# Nanobody design against bacterioferritin

The target was bacterioferritin from Pseudomonadota.

Target sequence: MKYVQKTIEFLQLVATNLTANALNHKTMSKIFATQGFGKLADKYAEHATEEFGFVERFQDRILDLDGEIRQEAIPARVVCSDIEDYLAYDLQQSVEGLPIIEEVINAGYLDLTSYDLMKEYYKDEEEDLNWTKSQIDLIKAIGKPNYLTTVL

Starting nanobody, numbered sequentially along the chain: QVQLQESGGGLVQAGGSLRLSCAKSGRNYWVQYMGWFRQAPGKEREFVAAISIDGRSTNYADSVKGRFTILRDKGMNTAYLQMNSLEPEDTAVYYCAAMNLRLGDDDELNFWGQGTQVTVSS

Folding the sequences together gives this model.
């Protein structure tokens, strides 16, 4: 495959960023649970589990392409107690990441199996972005105290 | 938004040295490398050197190996290109890049500075 090394490097880039995001979501799940917002905690725990699942699939794909997996430096993510602040932060991460994934999907160098994997991941991330945005919009529509009753 | 500002370009005689600096502001977690490209008149922009955010991995174009050294400060906010044994063929506009991939491809995902001119006279 003409672009195998570029594919391996991209898979590693996504795995690294997704690992950091998954850990951040898991951390926030614990914080929201302690605050009494059980549904919110469950949602972020599910996100983290799903995201770690994708990390494993990216790593398996790297190995299938005869690449080497790396553990790279992971920049600290934001930890904060305010759900409205966190939703905005989380939304911004998706806004930064999805165009990168889309560009690579459209670049034409991914082999068929890697292409299908990245499309599946893109779809899942877009669903997460839409969910985050819907929560922000709900806060705007009904106010923060009312919103918080919906995520107990 | 990632923003890059180069400095340190100028005129130098063949055999001389220059040190370029690039200050990065803003944060994007998808940026894993900083590096340098150059573009001579009438030529395509070409990769020169890259360094990872932790400073432990470097990559150089064959044409500059042994003459150029890429360095970074703590936290990867500033990258430096030490250029020694300069030749007239090194004359180009040098662009700082913030990059996603370590392979040093000139692709659409890179963030770019405005460039700084390096001129090597014989």
């Amino acid at each position: 495959m003409k672009y195998v090394q570029k594919t391996i490097e991209f898979l590693q880039l996504v795995a690294t960023n997704l690992t950091a995001n998954a850990l951040n979501h898991k951390t926030m799940s614990k914080i929201f649970a302690t605050q009494g917002f059980g549904k919110l905690a469950d949602k972020y725990a599910e996100h983290a589990t799903e995201e770690f699942g994708f990390v494993e699939r990216f790593q398996d794909r790297i190995l299938d392409l005869d690449g080497e997996i790396r553990q790279e430096a992971i920049p600290a993510r934001v930890v904060c107690s305010d759900i409205e602040d966190y939703l905005a932060y989380d939304l911004q991460q998706s806004v930064e990441g999805l165009p990168i994934i889309e560009e690579v999907i459209n670049a034409g160098y991914l082999d068929l199996t890697s292409y299908d994997l990245m499309k599946e991941y893109y779809k899942d991330e877009e669903e997460d972005l839409n969910w985050t945005k819907s929560q922000i919009d709900l806060i705007k529509a009904i106010g923060k105290p009312n919103y918080l009753t919906t995520v107990l | 938004q990632v923003q890059l500002q180069e400095s340190g370009g100028g005129l130098v005689q063949a055999g001389g040295s220059l040190r370029l600096s690039c200050a990065k502001s803003g944060r994007n977690y998808w940026v894993q490398y900083m590096g340098w490209f150059r573009q001579a008149p009438g030529k395509e922009r070409e990769f020169v050197a890259a360094i990872s955010i932790d400073g432990r991995s470097t990559n150089y174009a064959d044409s500059v190996k042994g003459r150029f050294t890429i360095l970074r400060d703590k936290g990867m906010n500033t990258a430096y290109l030490q250029m020694n044994s300069l030749e007239p063929e090194d004359t180009a506009v040098y662009y700082c890049a913030a990059m996603n991939l370590r392979l040093g491809d000139d692709d659409e995902l890179n963030f770019w500075g405005q460039g700084t001119q390096v001129t090597v006279s014989s």

All structures and effects described here come from a structural model, so they are plausible predictions that no experiment has checked.

## CDR1 and CDR3 loop positions

Round 1 made the substitution N28D in the nanobody's CDR1, and the predicted effect was negative. The model could not place either the starting design or this variant reliably on the target, so no contact explained the difference. The starting design remained the parent, the best design so far and the basis for the next round.

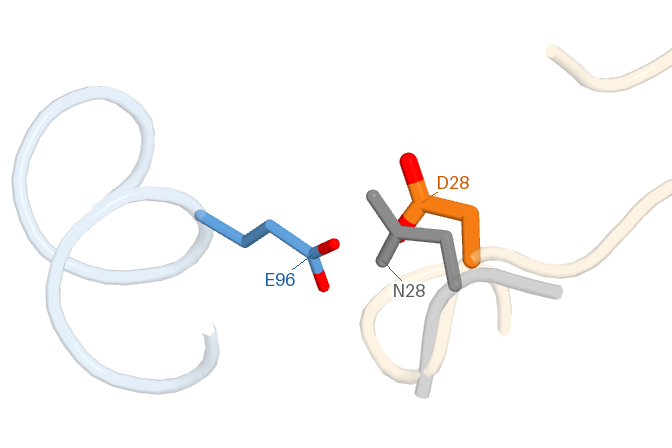
N28D near target E96, with the old side chain in gray, the new one in orange and target residues in blue. In every panel, a dashed line is a polar contact in that particular model; the text follows the consensus of the predictions, so the two can differ.

In round 2, R102T in CDR3 left the modelled interface essentially unchanged. A long, positively charged side chain gave way to a short, neutral one, but the nanobody still had no dependable position on the target. The substitution was not kept.

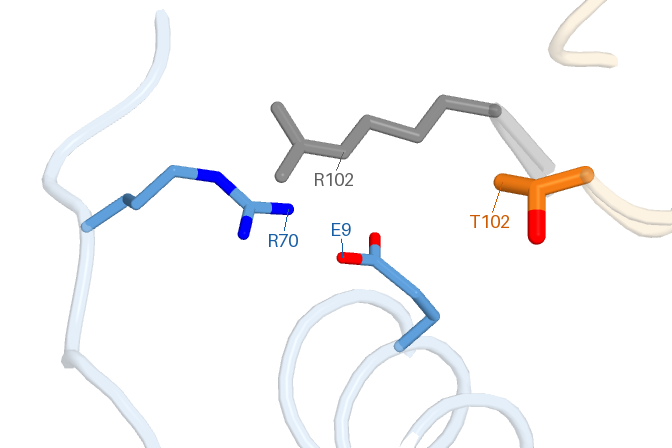
R102T with target E9 and R70.

Round 3 introduced D105Y, also in CDR3, and the modelled interface improved greatly. The nanobody now settled into a defined pose, with Y105 resting against K6 in the target's first helix. An aspartate might seem the natural partner for a lysine, but much of a lysine side chain is hydrocarbon, and a tyrosine ring offers it a broad surface. That packing may have helped anchor the loop. The D105Y variant became the parent.

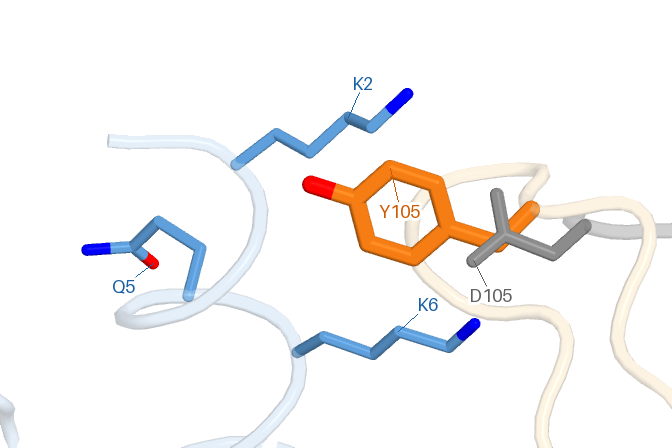
D105Y beside target K2, Q5 and K6.

## Around binder positions 29 and 109

Round 4 combined Y29V and Y33F in CDR1 with L109Y in CDR3, for a strongly negative predicted effect. In the parent, Y29 lay against target P75, R77, Y89 and Q93 and hydrogen-bonded to Y89. Binder Y33 only grazed target E72, while L109 sat against target F10, I100, E103 and V104, a largely nonpolar patch. The variant no longer had a reliable pose. Lost packing at position 29, the missing hydroxyl at 33 or crowding at 109 could each have contributed, and all three substitutions were discarded.

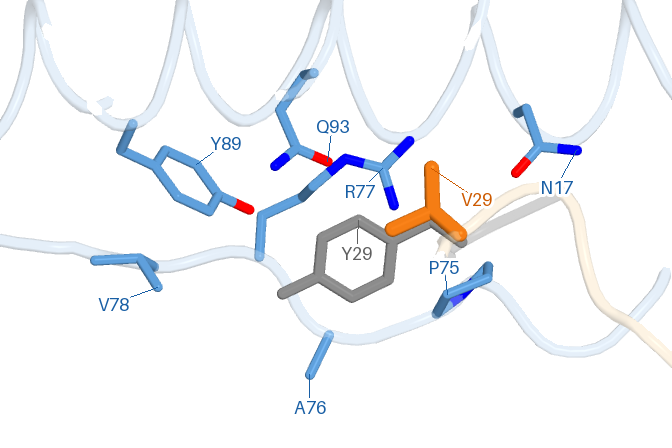
Y29V, one of this round's substitutions, with target residues including P75, R77, Y89 and Q93.

Round 5 tested Y29N alone, and the predicted effect was about neutral. The asparagine gave up the ring's contacts with target P75 and Y89, but stayed against R77, hydrogen-bonded to Q93 and made a backbone hydrogen bond with E96. Elsewhere, binder L101 gained packing on target K6, E9 and F10, while binder I53 lost target A73 and binder L109 lost target F10 and V104. Gains and losses apparently balanced, suggesting that this partly polar site did not require a ring. The parent kept Y29.

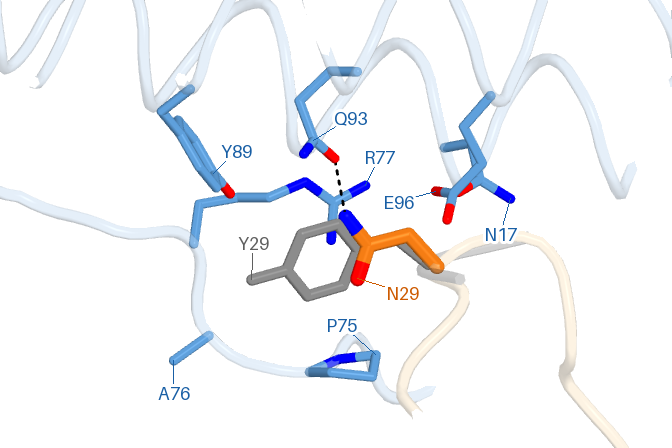
Y29N among target residues including R77, Y89, Q93 and E96.

With L109V in round 6, the modelled interface deteriorated. The shorter valine held none of the leucine's contacts with target F10, I100, E103 and V104, and the pose shifted. Binder L101 picked up target E9, F10 and L13, but binder Y29, I53 and R102 lost their packing on target Y89, A73 and R70, respectively. Valine probably lacked the reach for this patch, and L109 was retained.

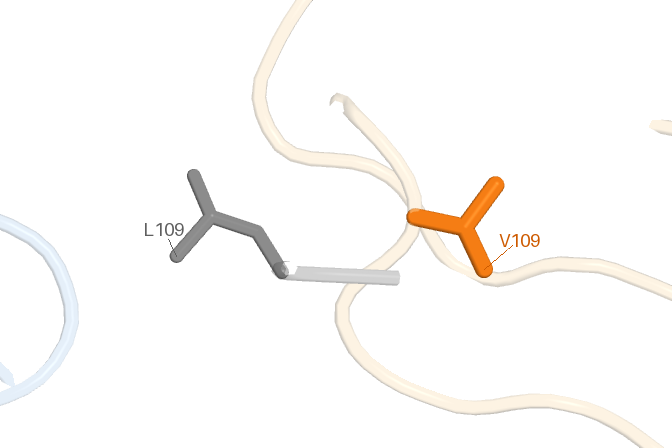
L109V, with the old binder laid onto the new pose and no target residue close enough to be drawn.

## CDR3 and its neighbouring loops

The substitution in round 7 was D107L, in CDR3, and the modelled interface deteriorated sharply. D107 had lain against target K6, and with leucine in its place the model found no trustworthy pose. The aspartate's negative charge probably complemented the lysine, and it may also have helped shape the loop. The parent was unchanged.

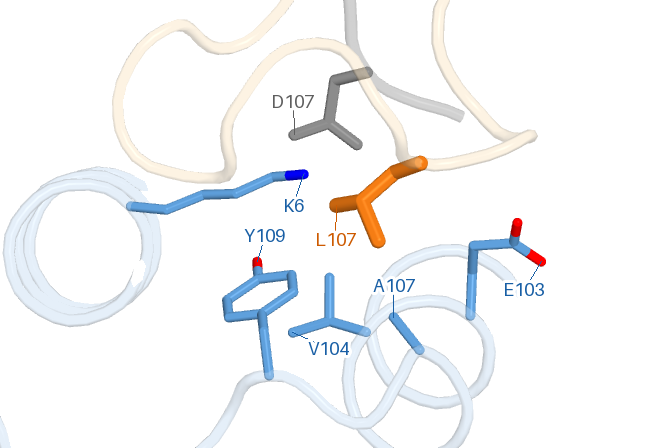
D107L, with the variant laid onto the earlier design's pose, near target K6, E103, V104, A107 and Y109.

Round 8 brought N100L into CDR3, with a positive predicted effect. The asparagine had touched target L13, whereas the leucine reached both L13 and the target's I100. A nonpolar side chain plausibly suited these hydrophobic helix residues better than an amide, which is costly to remove from water. Binder N28 also gained packing on target E96, and binder L101 on target K6 and E9, although binder I53 lost target A73 and P75 and binder L109 lost target F10. N100L joined D105Y in the parent.

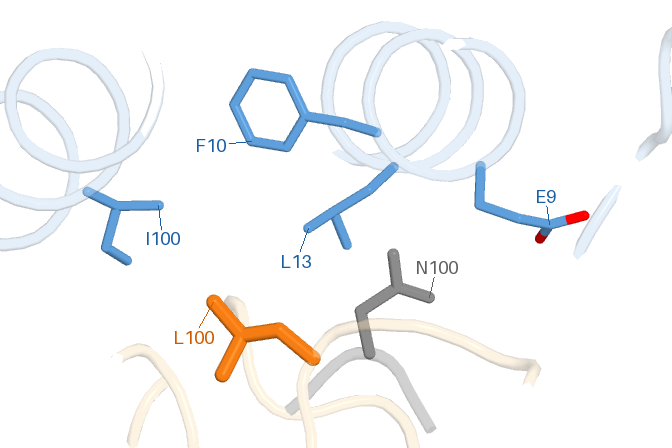
N100L with target E9, F10, L13 and I100.

Round 9 made Y29N in CDR1, D54Y in CDR2 and E108D in CDR3 together, and the modelled interface improved. N29 again traded the tyrosine's hydrogen bond to target Y89 for one to Q93, keeping the packing on R77 and the backbone hydrogen bond with E96. Binder D54 had touched target A73, and Y54 extended that contact to P75, a loop residue whose ring is a good partner for aromatic side chains. At binder position 108, the shorter aspartate no longer pressed against target E103, although the like charges remained close.

Y29N had been neutral on an earlier parent, which hinted that the gain came from the other substitutions or from the combination. Neither D54Y nor E108D was tested alone, so the credit could not be assigned. All three were carried forward.

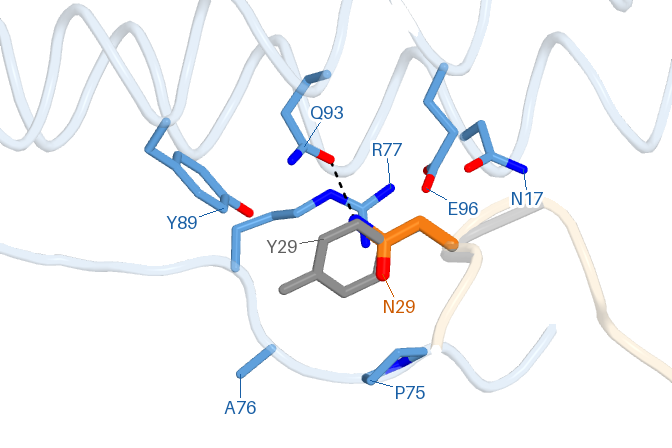
Y29N, one of this round's substitutions, with target residues including P75, R77, Q93 and E96.

## CDR1 near target R70, E72 and E96

For Y33G in round 10, the predicted effect was strongly negative. Y33 had only brushed target R70 and E72, and glycine made no lasting contact, so the direct loss was too small to explain the result. Contacts also disappeared in CDR3, where R102 left target R70 and L103 left target Q5 and E9. The tyrosine may have been propping up that loop, and it stayed in the parent.

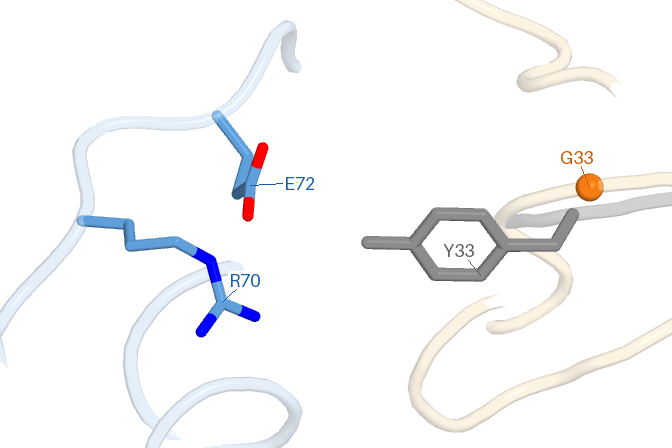
Y33G with target R70 and E72.

Round 11 tried N28K, and the modelled interface deteriorated. Both asparagine and lysine lay against target E96, and binder W30 gained a backbone hydrogen bond with that residue. The lysine formed no salt bridge despite the nearby opposite charge, but the contacts gave no clear reason for the decline. N28 was kept.

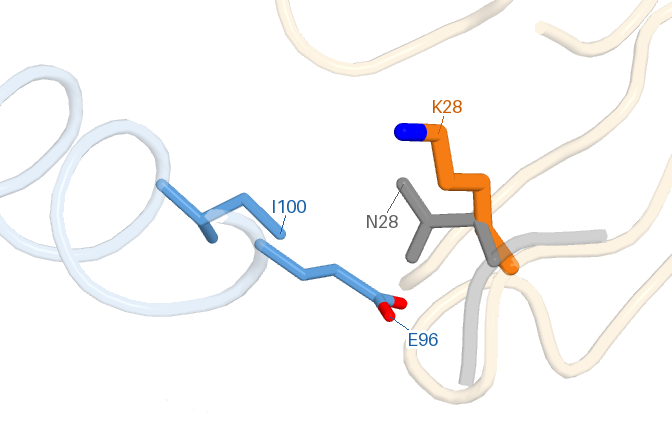
N28K beside target E96 and I100.

Y33K followed in round 12, and its predicted effect was heavily negative. The lysine kept neither of the tyrosine's light contacts with target R70 and E72. Binder N28 and W30 also lost their packing on target E96, and binder L103 came away from target Q5. Since both glycine and a long, flexible side chain disturbed contacts elsewhere, the ring at position 33 probably helped organise the binding loops. The parent stayed as it was.

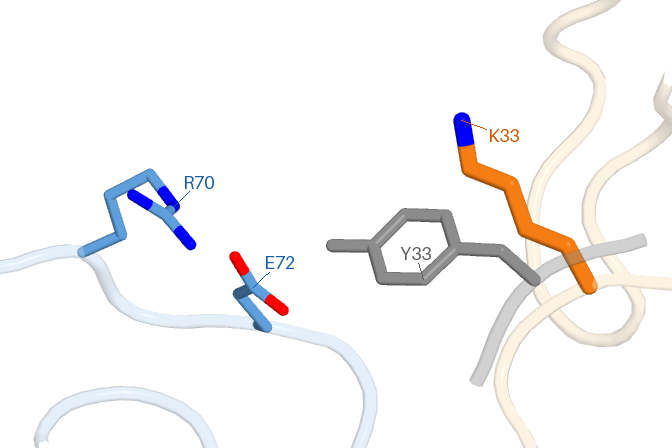
Y33K with target R70 and E72.

## CDR3 along the target's first helix

In round 13, Y105I had a negative predicted effect. In this parent, Y105 lay across target K6 and E9 and hydrogen-bonded to the backbone of K6. Isoleucine kept only the packing on K6. Binder L103 gained a contact with that lysine, while binder L109 lost target I100. Hydrophobic bulk alone seemed insufficient here, and the tyrosine's reach and hydroxyl probably both helped. Y105 was retained.

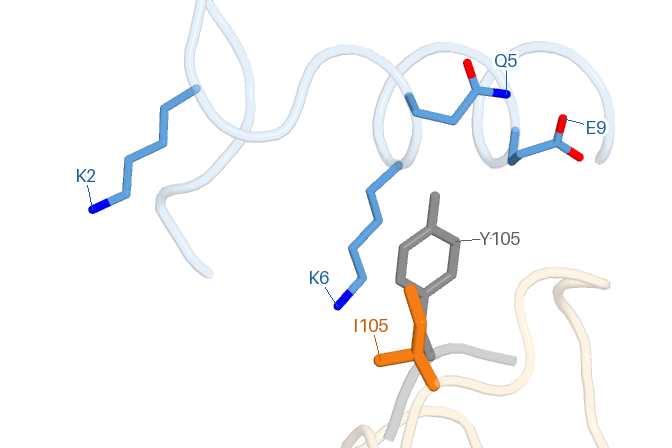
Y105I with target K2, Q5, K6 and E9.

The modelled interface deteriorated severely with L100G in round 14. The leucine's packing on target L13 and I100 shrank to a faint contact with L13. Binder L109 lost target E103, and a new backbone hydrogen bond between binder N29 and target N17 did not compensate. Leucine had now outperformed both asparagine and glycine, consistent with a site that needed nonpolar filling, although glycine may also have loosened the loop. The substitution was dropped.

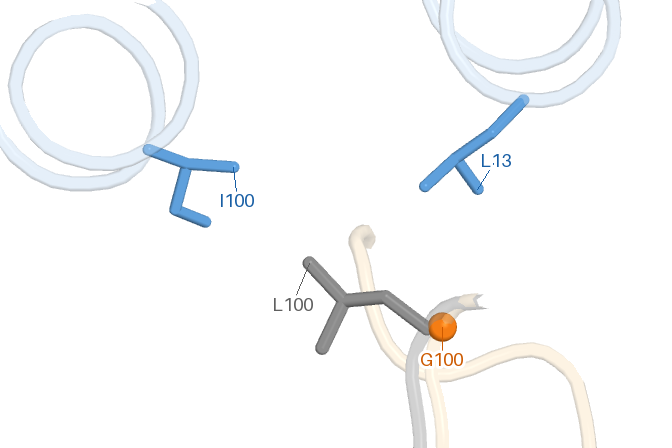
L100G with target L13 and I100.

Round 15 made L103A, and the predicted effect was negative. L103 had rested on target Q5 and E9, whereas alanine had no stable contact with the target. The leucine probably covered the hydrocarbon portions of these polar side chains, which a methyl group could not reach. L103 was kept.

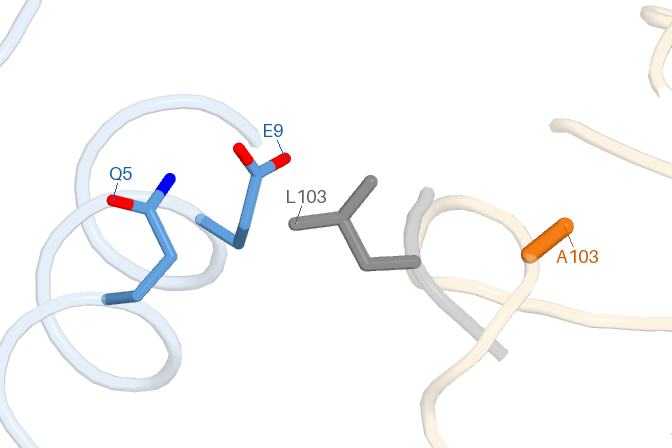
L103A with target Q5 and E9.

## The interface as a whole

The best design was the one from round 9, carrying Y29N, D54Y, N100L, D105Y and E108D. Its modelled interface was greatly improved over the start, and its pose was predicted with confidence.

Final sequence: QVQLQESGGGLVQAGGSLRLSCAKSGRNNWVQYMGWFRQAPGKEREFVAAISIYGRSTNYADSVKGRFTILRDKGMNTAYLQMNSLEPEDTAVYYCAAMLLRLGYDDDLNFWGQGTQVTVSS

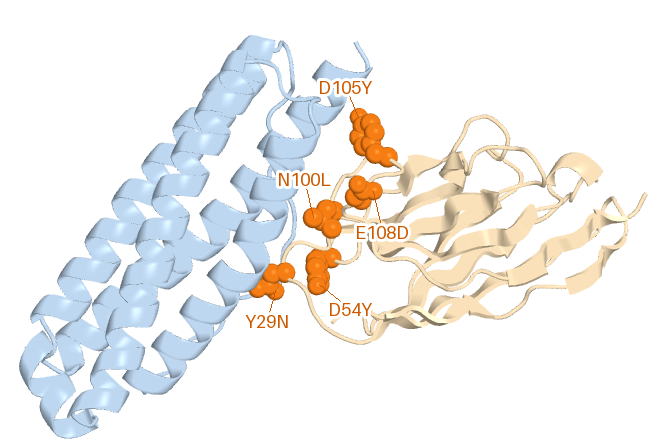
The whole final complex, with the target in pale blue, the binder in pale orange and the side chains that differ from the start as orange spheres.

The predictions favored a nonpolar centre against the target's helices. Binder L100 covered target L13 and I100, and binder L109 lay on target I100 and E103. Binder W30 spanned target L13, V14, N17, E96, G97, I100 and I101, while binder L101 met target K6, E9, F10 and L13. W30 and L101 were never varied, so their importance was inferred from contacts alone.

Along the target's first helix, the model preferred a mix of packing and polar chemistry: tyrosine at binder position 105 for K6 and E9, leucine at 103 for Q5 and E9, and aspartate at 107, which formed a salt bridge with K6 in the final design. Binder R102 formed a salt bridge with target E9, though its replacement was tested only before a pose had emerged.

At the other edge, binder position 29 accepted tyrosine or asparagine, each hydrogen-bonding to the target, and binder Y54 covered target A73 and P75 as part of a favorable combination. Like charges remained close between binder R102 and target R70, and between binder D108 and target E103.

The predictions argued against shrinking the leucines at binder positions 100, 103 and 109, exchanging Y105 or D107 for an aliphatic residue, and placing either charge at position 28. They also strongly favored keeping Y33, even though it scarcely met the target.